Student: The target is a bacterial killer suppression protein: MEVLFATRKLQRRLNSMAELRKAYGDPMARKIALRLQQMSAARHLGDLRNLPGRWHELTGDLQDCLACDLAGPYRLIFRPTEESPPRSAGGGLDWSAVDSVTVTDIDDYH

The starting binder is an antibody Fv: VH: QVQLVESGGGVVQPGRSLRLSCAASGFTFSKSFMHWVRQAPGKGLEWVAVISRNSGYTRYADSVRGRFTISRDNSKNTLFLQVTSLRAEDTAVYYCAKSLPGYEGGFGYWGQGTPVTVSS VL: DIQMTQSPSTLSASVGDRVTITCRASQSVSNLLAWYQQKPGKAPKLLIYKASSLQSGVPSRFSGSGSGTEFTLTISSLQPDDFATYYCQQSKRYPTFGQGTKVDIK

Backbone model:
């Protein structure tokens, strides 16, 4: 699916393995690259739900966002690119309806 | 020790604009999500907007979407709210607020507020 | 959006009374519920987060309970400093607040 970036800094940093290593070091760079490849290869978010990485919706400050695991305590934070994406009957996001995501941050949200 | 100090409020006519500021100290501002919350005279609290630490994520209440813009300058530890096309119903005390760690909501720290009055 | 309804809207109580305030959500908010105290001319102060967790510096006479759609703030023995307005707030979605409960001296 389409993977976009919320800022030019994120786009520059996350689109090159050299820049990833420089910014985050090798273990983190490998995890980030893996998560981005999983996103790019998926047809929609539904394909990610059961993959390694604990792909899940967030609440609170980030109620429109999702996360997946990186190295250590860090998470990749992203959202559906569409501002008002379809919801499922349970009120959560309809994952099979999301085919474009925007990466917003890499954070230790503990 | 956490301090949030709002400024830039005042009395303005409908259709005019203001820029509200919030000066932050006593915490790592550049790692915190920041919010604006308002309270009309004699009324309850209304959430207005949120901004992520790198400004890559912003959201607005429906009542202000398209008219208000949240922003931040991490080099100056300052949060902003540009308020435009002001209406009588925008009359309120505007607070900046810091959420608790973990992104689960809860506004742990508030400023004292800056009043905005929209009247002809 | 999730509507938050508090009850009662006002109550009168004496120092030493046990005070209970209820907050109801129009849909489940899990445990993502906060309680605030506000005095006239002052900003709100966080008391309880995640339904039952006491914020640092808040007296232990304040407690919170509930999950899903129904939540309670309890003041076990009301003190003079506790006469104020109390608000609940959910953070499952866009934050919304209850209309407030004013606690007055009897």

How does it sit?

Tutor: Structures and outcomes here are all computed predictions, not measurements. Numbering runs sequentially along each chain.

The antibody surrounds the target's loop from Thr59 to Cys65. Heavy His35 and Ser99 hydrogen-bond to target Asp61, heavy Phe33 and Tyr57 rest against target Leu62, and the light chain meets target Thr59, Gly60 and Gln63. On a nearby strand, target Asp105 and Asp107 form salt bridges with heavy Arg53. This is our first template, meaning the best design so far, against which each round is compared.

Student: What comes of heavy Arg59 to Gln with light Arg93 to Phe?

Tutor: The pair ranks worse. Heavy Arg59, in CDR-H2, forms a salt bridge with target Asp64, and light Arg93, in CDR-L3, hydrogen-bonds to the backbone of target Gly91. Each also sits near a target arginine, but losing those bonds may outweigh any relief from repulsion. The variant cannot be placed reliably, so its contacts are unknown.

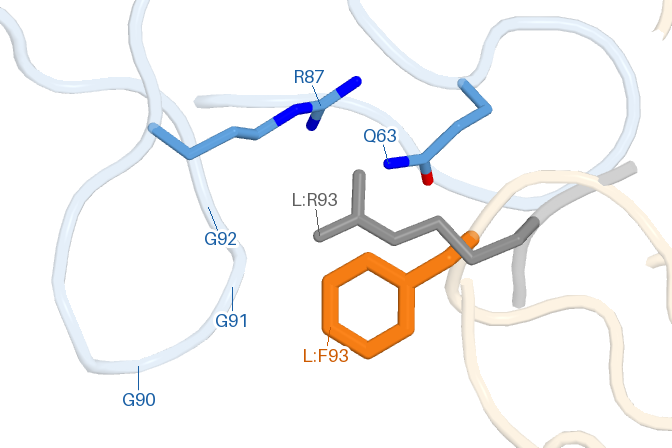
Light Arg93 to Phe near target Arg87 and Gly91, with the old side chain gray, the new one orange and target residues blue. These views use one predicted model apiece and draw its polar contacts as dashes; the text follows the consensus of the predictions, so the two can differ.

Student: And heavy Gly56 to Glu with light Ser91 to Pro?

Tutor: That is expected to hurt, and the pose is uncertain. Heavy Gly56, in CDR-H2, grazes target Ala6, Thr7 and Thr104, where glutamate may not fit. Light Ser91 shares a backbone hydrogen bond with target Gly60, which proline could disturb by reshaping CDR-L3.

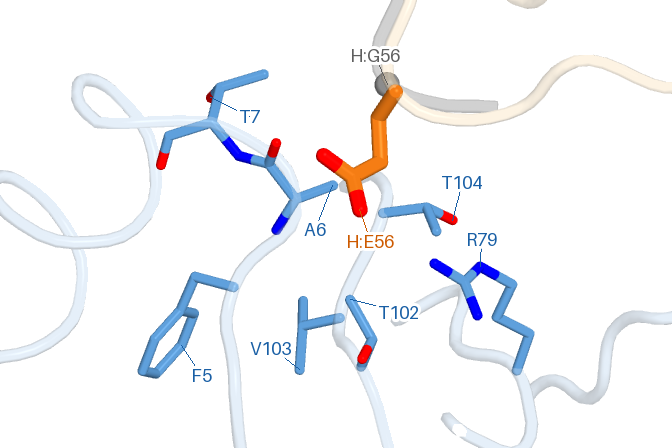
Heavy Gly56 to Glu, overlaid on the template's pose, near target Ala6, Thr7 and Thr104.

Student: What about heavy Arg53 to Tyr and Gly105 to His?

Tutor: This ranks worse, with no dependable structure. Besides pairing with the strand's aspartates, heavy Arg53 in CDR-H2 bonds to the backbone of target Ile106. Tyrosine lacks the charge this acidic patch seems to favor. Histidine also adds bulk where CDR-H3 brushes target Gly60, so either swap could be responsible.

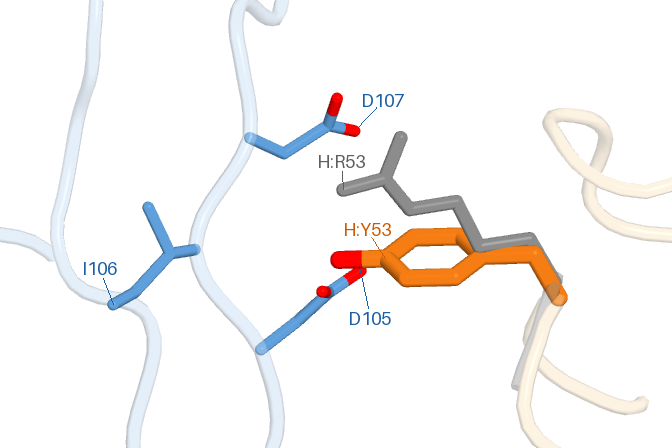
Heavy Arg53 to Tyr, overlaid on the template's pose, beside target Asp105, Ile106 and Asp107.

Student: How do heavy Gly102 to Val and Glu104 to Asn fare?

Tutor: Together they are expected to hurt. The original CDR-H3 residues only skim target Tyr109 and Gly60, respectively, and the new contacts are unclear. Branched valine might restrict a backbone shape that glycine allows.

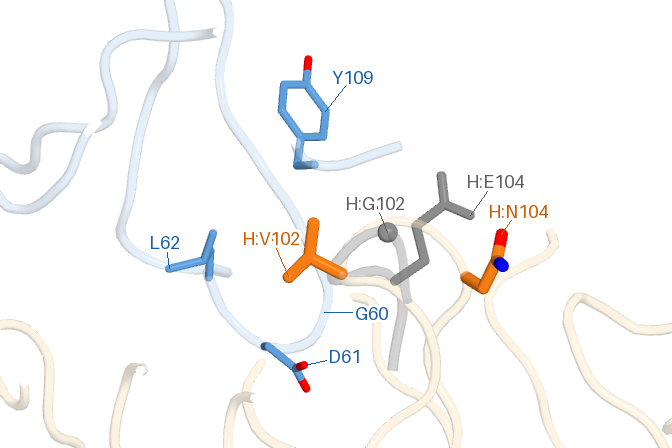
Heavy Gly102 to Val and Glu104 to Asn, overlaid on the template's pose, near target Gly60 and Tyr109.

Student: Heavy Arg53 to Lys with heavy Tyr103 to Asp?

Tutor: The variant ranks worse and has no trustworthy pose. Lysine keeps the charge but lacks arginine's broad hydrogen-bonding head. Heavy Tyr103, in CDR-H3, lies against target Asp61, Leu62, Asp107 and Tyr109, bonding to Asp107 and, backbone to backbone, Asp61. An aspartate there could be repelled by those acids.

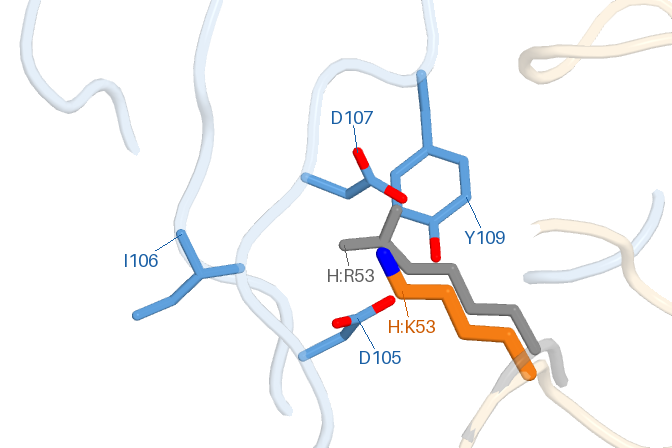
Heavy Arg53 to Lys beside target Asp105, Ile106 and Asp107.

Student: What happens with heavy Tyr103 to Gly and light Lys92 to Phe?

Tutor: They rank about level with the template, which stays. Glycine gives up the ring's contacts and merely brushes target Gly60 and Asp61. Light Phe92, in CDR-L3, settles against target Thr59, which lysine hardly reaches. A gain may offset a loss, or the tyrosine may matter less than its contacts suggest.

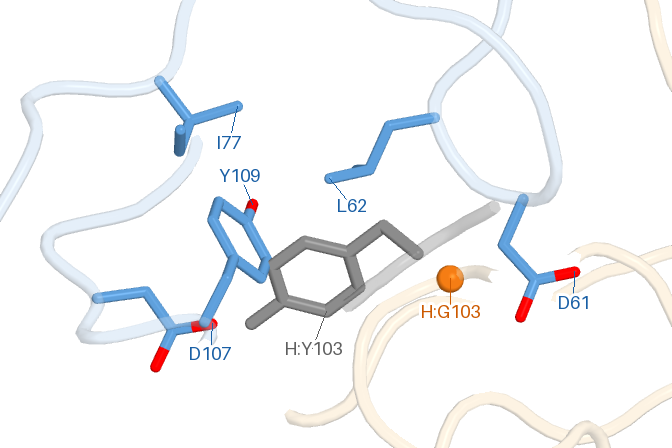
Heavy Tyr103 to Gly near target Asp61, Leu62, Asp107 and Tyr109.

Student: And heavy Asn54 to Ser with light Tyr94 to His?

Tutor: This round ranks worse. Heavy Asn54, in CDR-H2, hydrogen-bonds to the backbone of target Thr104, while light Tyr94, in CDR-L3, leans on target Gln63. The smaller replacements may fall short of those partners, though the structure is too uncertain to tell.

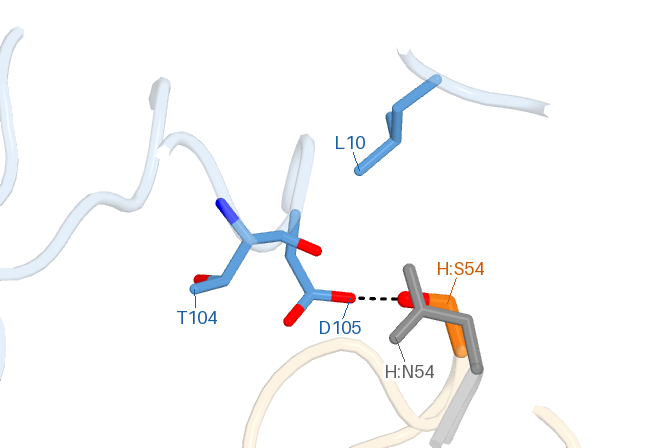
Heavy Asn54 to Ser near target Leu10, Thr104 and Asp105.

Student: What of heavy Arg53 to Ser and Ser99 to Thr?

Tutor: They are expected to hurt, and no reliable placement emerges. Serine cannot replace the salt bridges to target Asp105 and Asp107. Threonine keeps a hydroxyl at the base of CDR-H3, but its extra methyl might upset the bond to target Asp61.

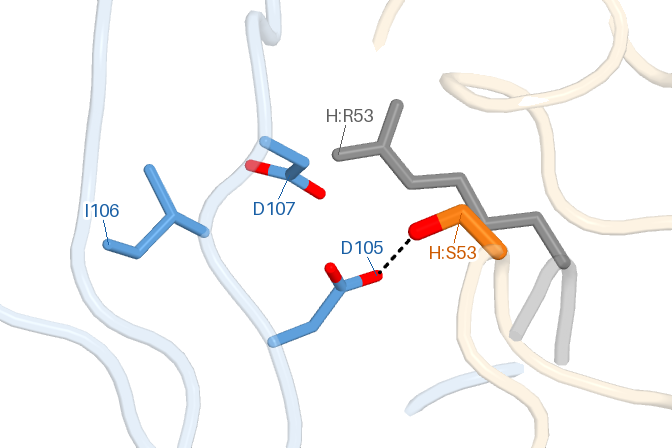
Heavy Arg53 to Ser beside target Asp105, Ile106 and Asp107.

Student: How does heavy Glu104 to Asn do alone?

Tutor: The ranking is essentially unchanged, so the swap is not kept. Where glutamate grazes target Gly60, asparagine hydrogen-bonds to target Thr59. However, heavy Arg59 loses its salt bridge, and heavy Tyr103 its packing against target Asp61. This neutral result points to heavy Val102, alone or in combination, as the earlier pair's problem.

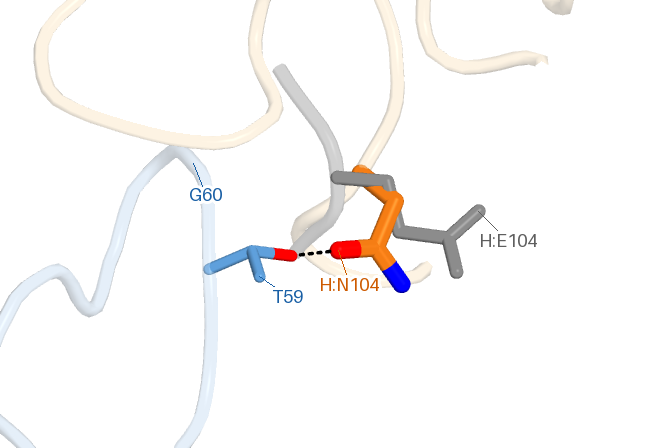
Heavy Glu104 to Asn beside target Thr59 and Gly60.

Student: And heavy Leu100 to Lys with heavy Glu104 to Thr?

Tutor: That combination ranks worse, with an unresolved pose. Heavy Leu100 has no lasting target contact and heavy Glu104 very little, so contacts do not explain it. Perhaps the leucine supports the shape of CDR-H3.

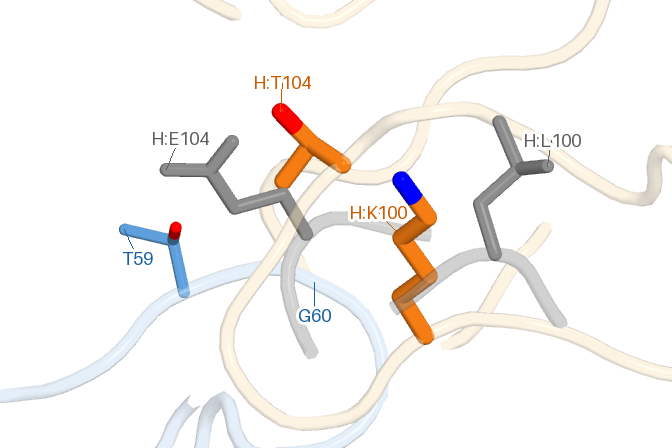
Heavy Glu104 to Thr and Leu100 to Lys, with target Thr59 and Gly60.

Student: What does heavy Gly105 to Leu do?

Tutor: It is expected to hurt. The glycine sits at the edge of target Gly60, and leucine's contacts cannot be trusted. As the round with histidine here also ranks worse, this spot probably needs glycine's small size or flexibility.

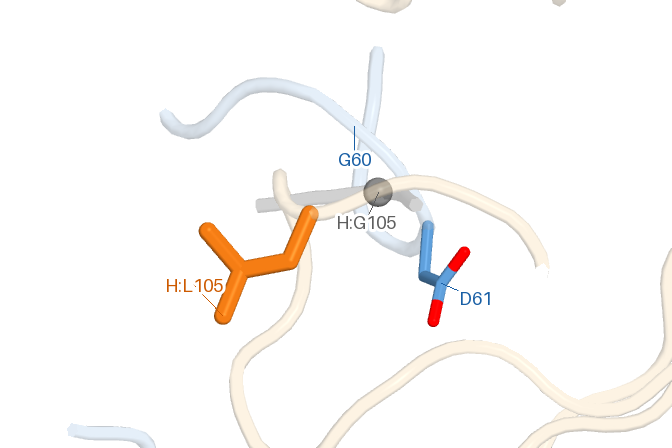
Heavy Gly105 to Leu near target Gly60 and Asp61.

Student: Heavy Asn54 to Gln?

Tutor: It ranks worse, leaving the placement in doubt. Glutamine offers the same amide on a longer arm, which may misalign the bond to the backbone of target Thr104. Alongside the serine round, this suggests that length matters here.

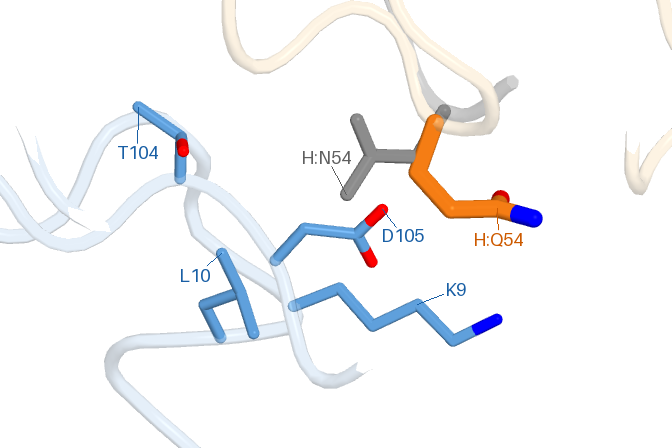
Heavy Asn54 to Gln near target Leu10, Thr104 and Asp105.

Student: What about heavy Tyr103 to Phe?

Tutor: This swap is expected to hurt, and it yields no clear pose. It removes the hydroxyl that can bond to target Asp107. Since the glycine variant holds level without it, that loss is an incomplete explanation. Possibly a large, wholly nonpolar ring sits poorly beside the acids.

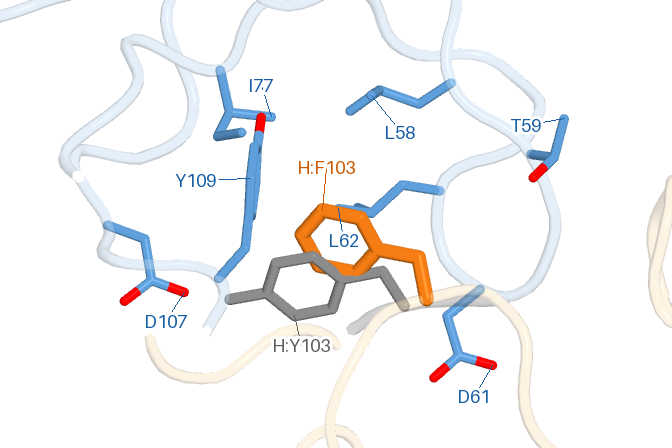
Heavy Tyr103 to Phe among target Asp61, Leu62, Asp107 and Tyr109.

Student: And heavy Phe33 to His with heavy Tyr57 to His?

Tutor: The pair ranks far better and becomes the template. Heavy His33, in CDR-H1, keeps phenylalanine's packing against target Asp61 and Leu62. Heavy His57, in CDR-H2, still meets target Leu62 and Cys65, but trades contact with target Asp64 for a hydrogen bond to the backbone of target Gln63. Heavy His35 now also presses against target Asp61, and heavy Asn54 touches and bonds to target Asp105. Smaller, polar rings may suit this acidic loop, though neither swap can be credited alone.

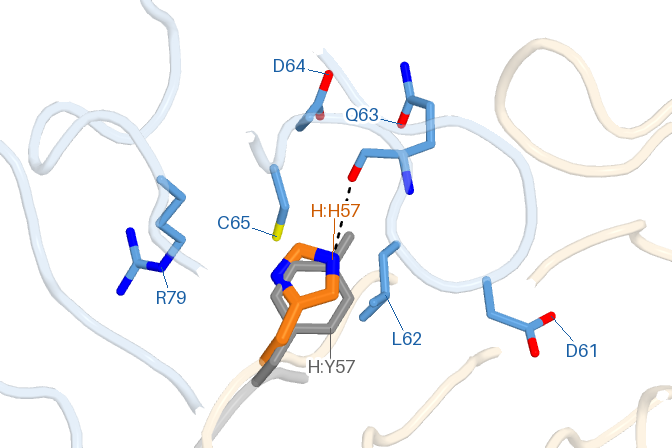
Heavy Tyr57 to His beside target Leu62, Gln63, Asp64 and Cys65.

Student: How does heavy Tyr103 to Val fare?

Tutor: It is expected to help, and is carried forward. In the template, the tyrosine retains only its bond to target Asp107; valine makes no consistent target contact. Packing also lapses between heavy His35 and target Asp61, and between heavy His57 and target Leu62. The contacts do not explain the gain, although a compact residue might suit CDR-H3 in this setting.

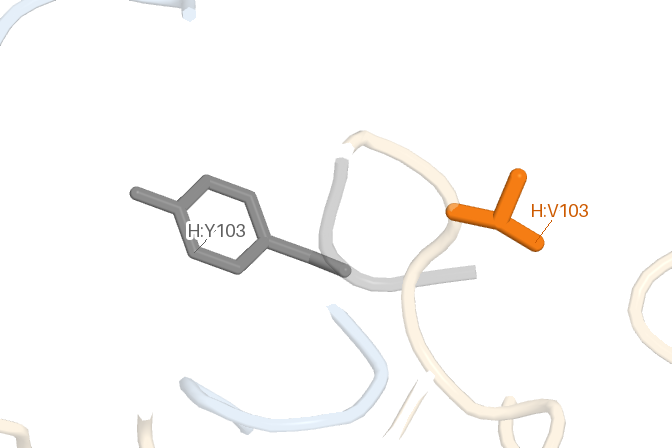
Heavy Tyr103 to Val, with the previous binder overlaid on the new pose and no target residue close enough to draw.

Student: What comes of heavy His57 to Phe with light Tyr94 to Lys?

Tutor: This ranks better, and both swaps are kept. Heavy Phe57 gives up the bond to target Gln63 but keeps contact with target Cys65 and adds target Leu62, Arg79 and Thr104. Light residue 94 only skims target Gln63, before and after. Broader packing by a nonpolar ring is a plausible reason, but lysine's share cannot be separated.

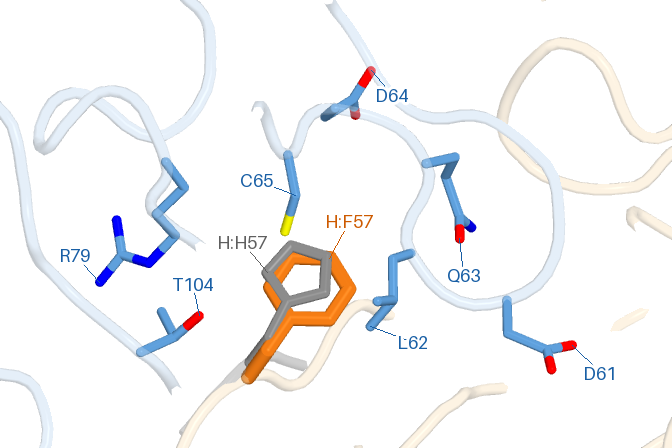
Heavy His57 to Phe among target Leu62, Cys65, Arg79 and Thr104.

Student: Which design is best overall?

Tutor: The one with heavy His33, Phe57 and Val103 and light Lys94. It ranks far better than the start, with a confidently predicted interface: VH: QVQLVESGGGVVQPGRSLRLSCAASGFTFSKSHMHWVRQAPGKGLEWVAVISRNSGFTRYADSVRGRFTISRDNSKNTLFLQVTSLRAEDTAVYYCAKSLPGVEGGFGYWGQGTPVTVSS VL: DIQMTQSPSTLSASVGDRVTITCRASQSVSNLLAWYQQKPGKAPKLLIYKASSLQSGVPSRFSGSGSGTEFTLTISSLQPDDFATYYCQQSKRKPTFGQGTKVDIK

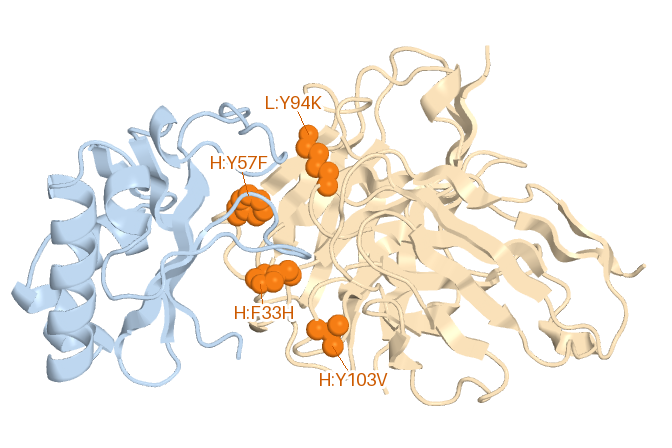
The final complex, with the target pale blue, the binder pale orange and side chains that differ from the start as orange spheres.

Student: So what does this target want from a binder?

Tutor: The predictions favor polar partners around target Asp61: hydrogen bonds from heavy His35 and Ser99, with the compact ring of heavy His33 alongside. On the same loop, light Leu32 and heavy Glu104 meet target Thr59, and the backbone of light Ser91 holds target Gly60. Light Arg93 bonds to the backbone of target Gly91.

They also favor an aromatic ring at heavy 57 against target Leu62 and Cys65, asparagine at heavy 54 for the backbone of target Thr104, and arginine at heavy 53 for target Asp105 and Asp107, although that arginine is only ever replaced in paired swaps.

In CDR-H3, they favor valine at heavy 103 in the improved template, and argue against phenylalanine there, bulk at heavy 105 and, less certainly, valine at heavy 102.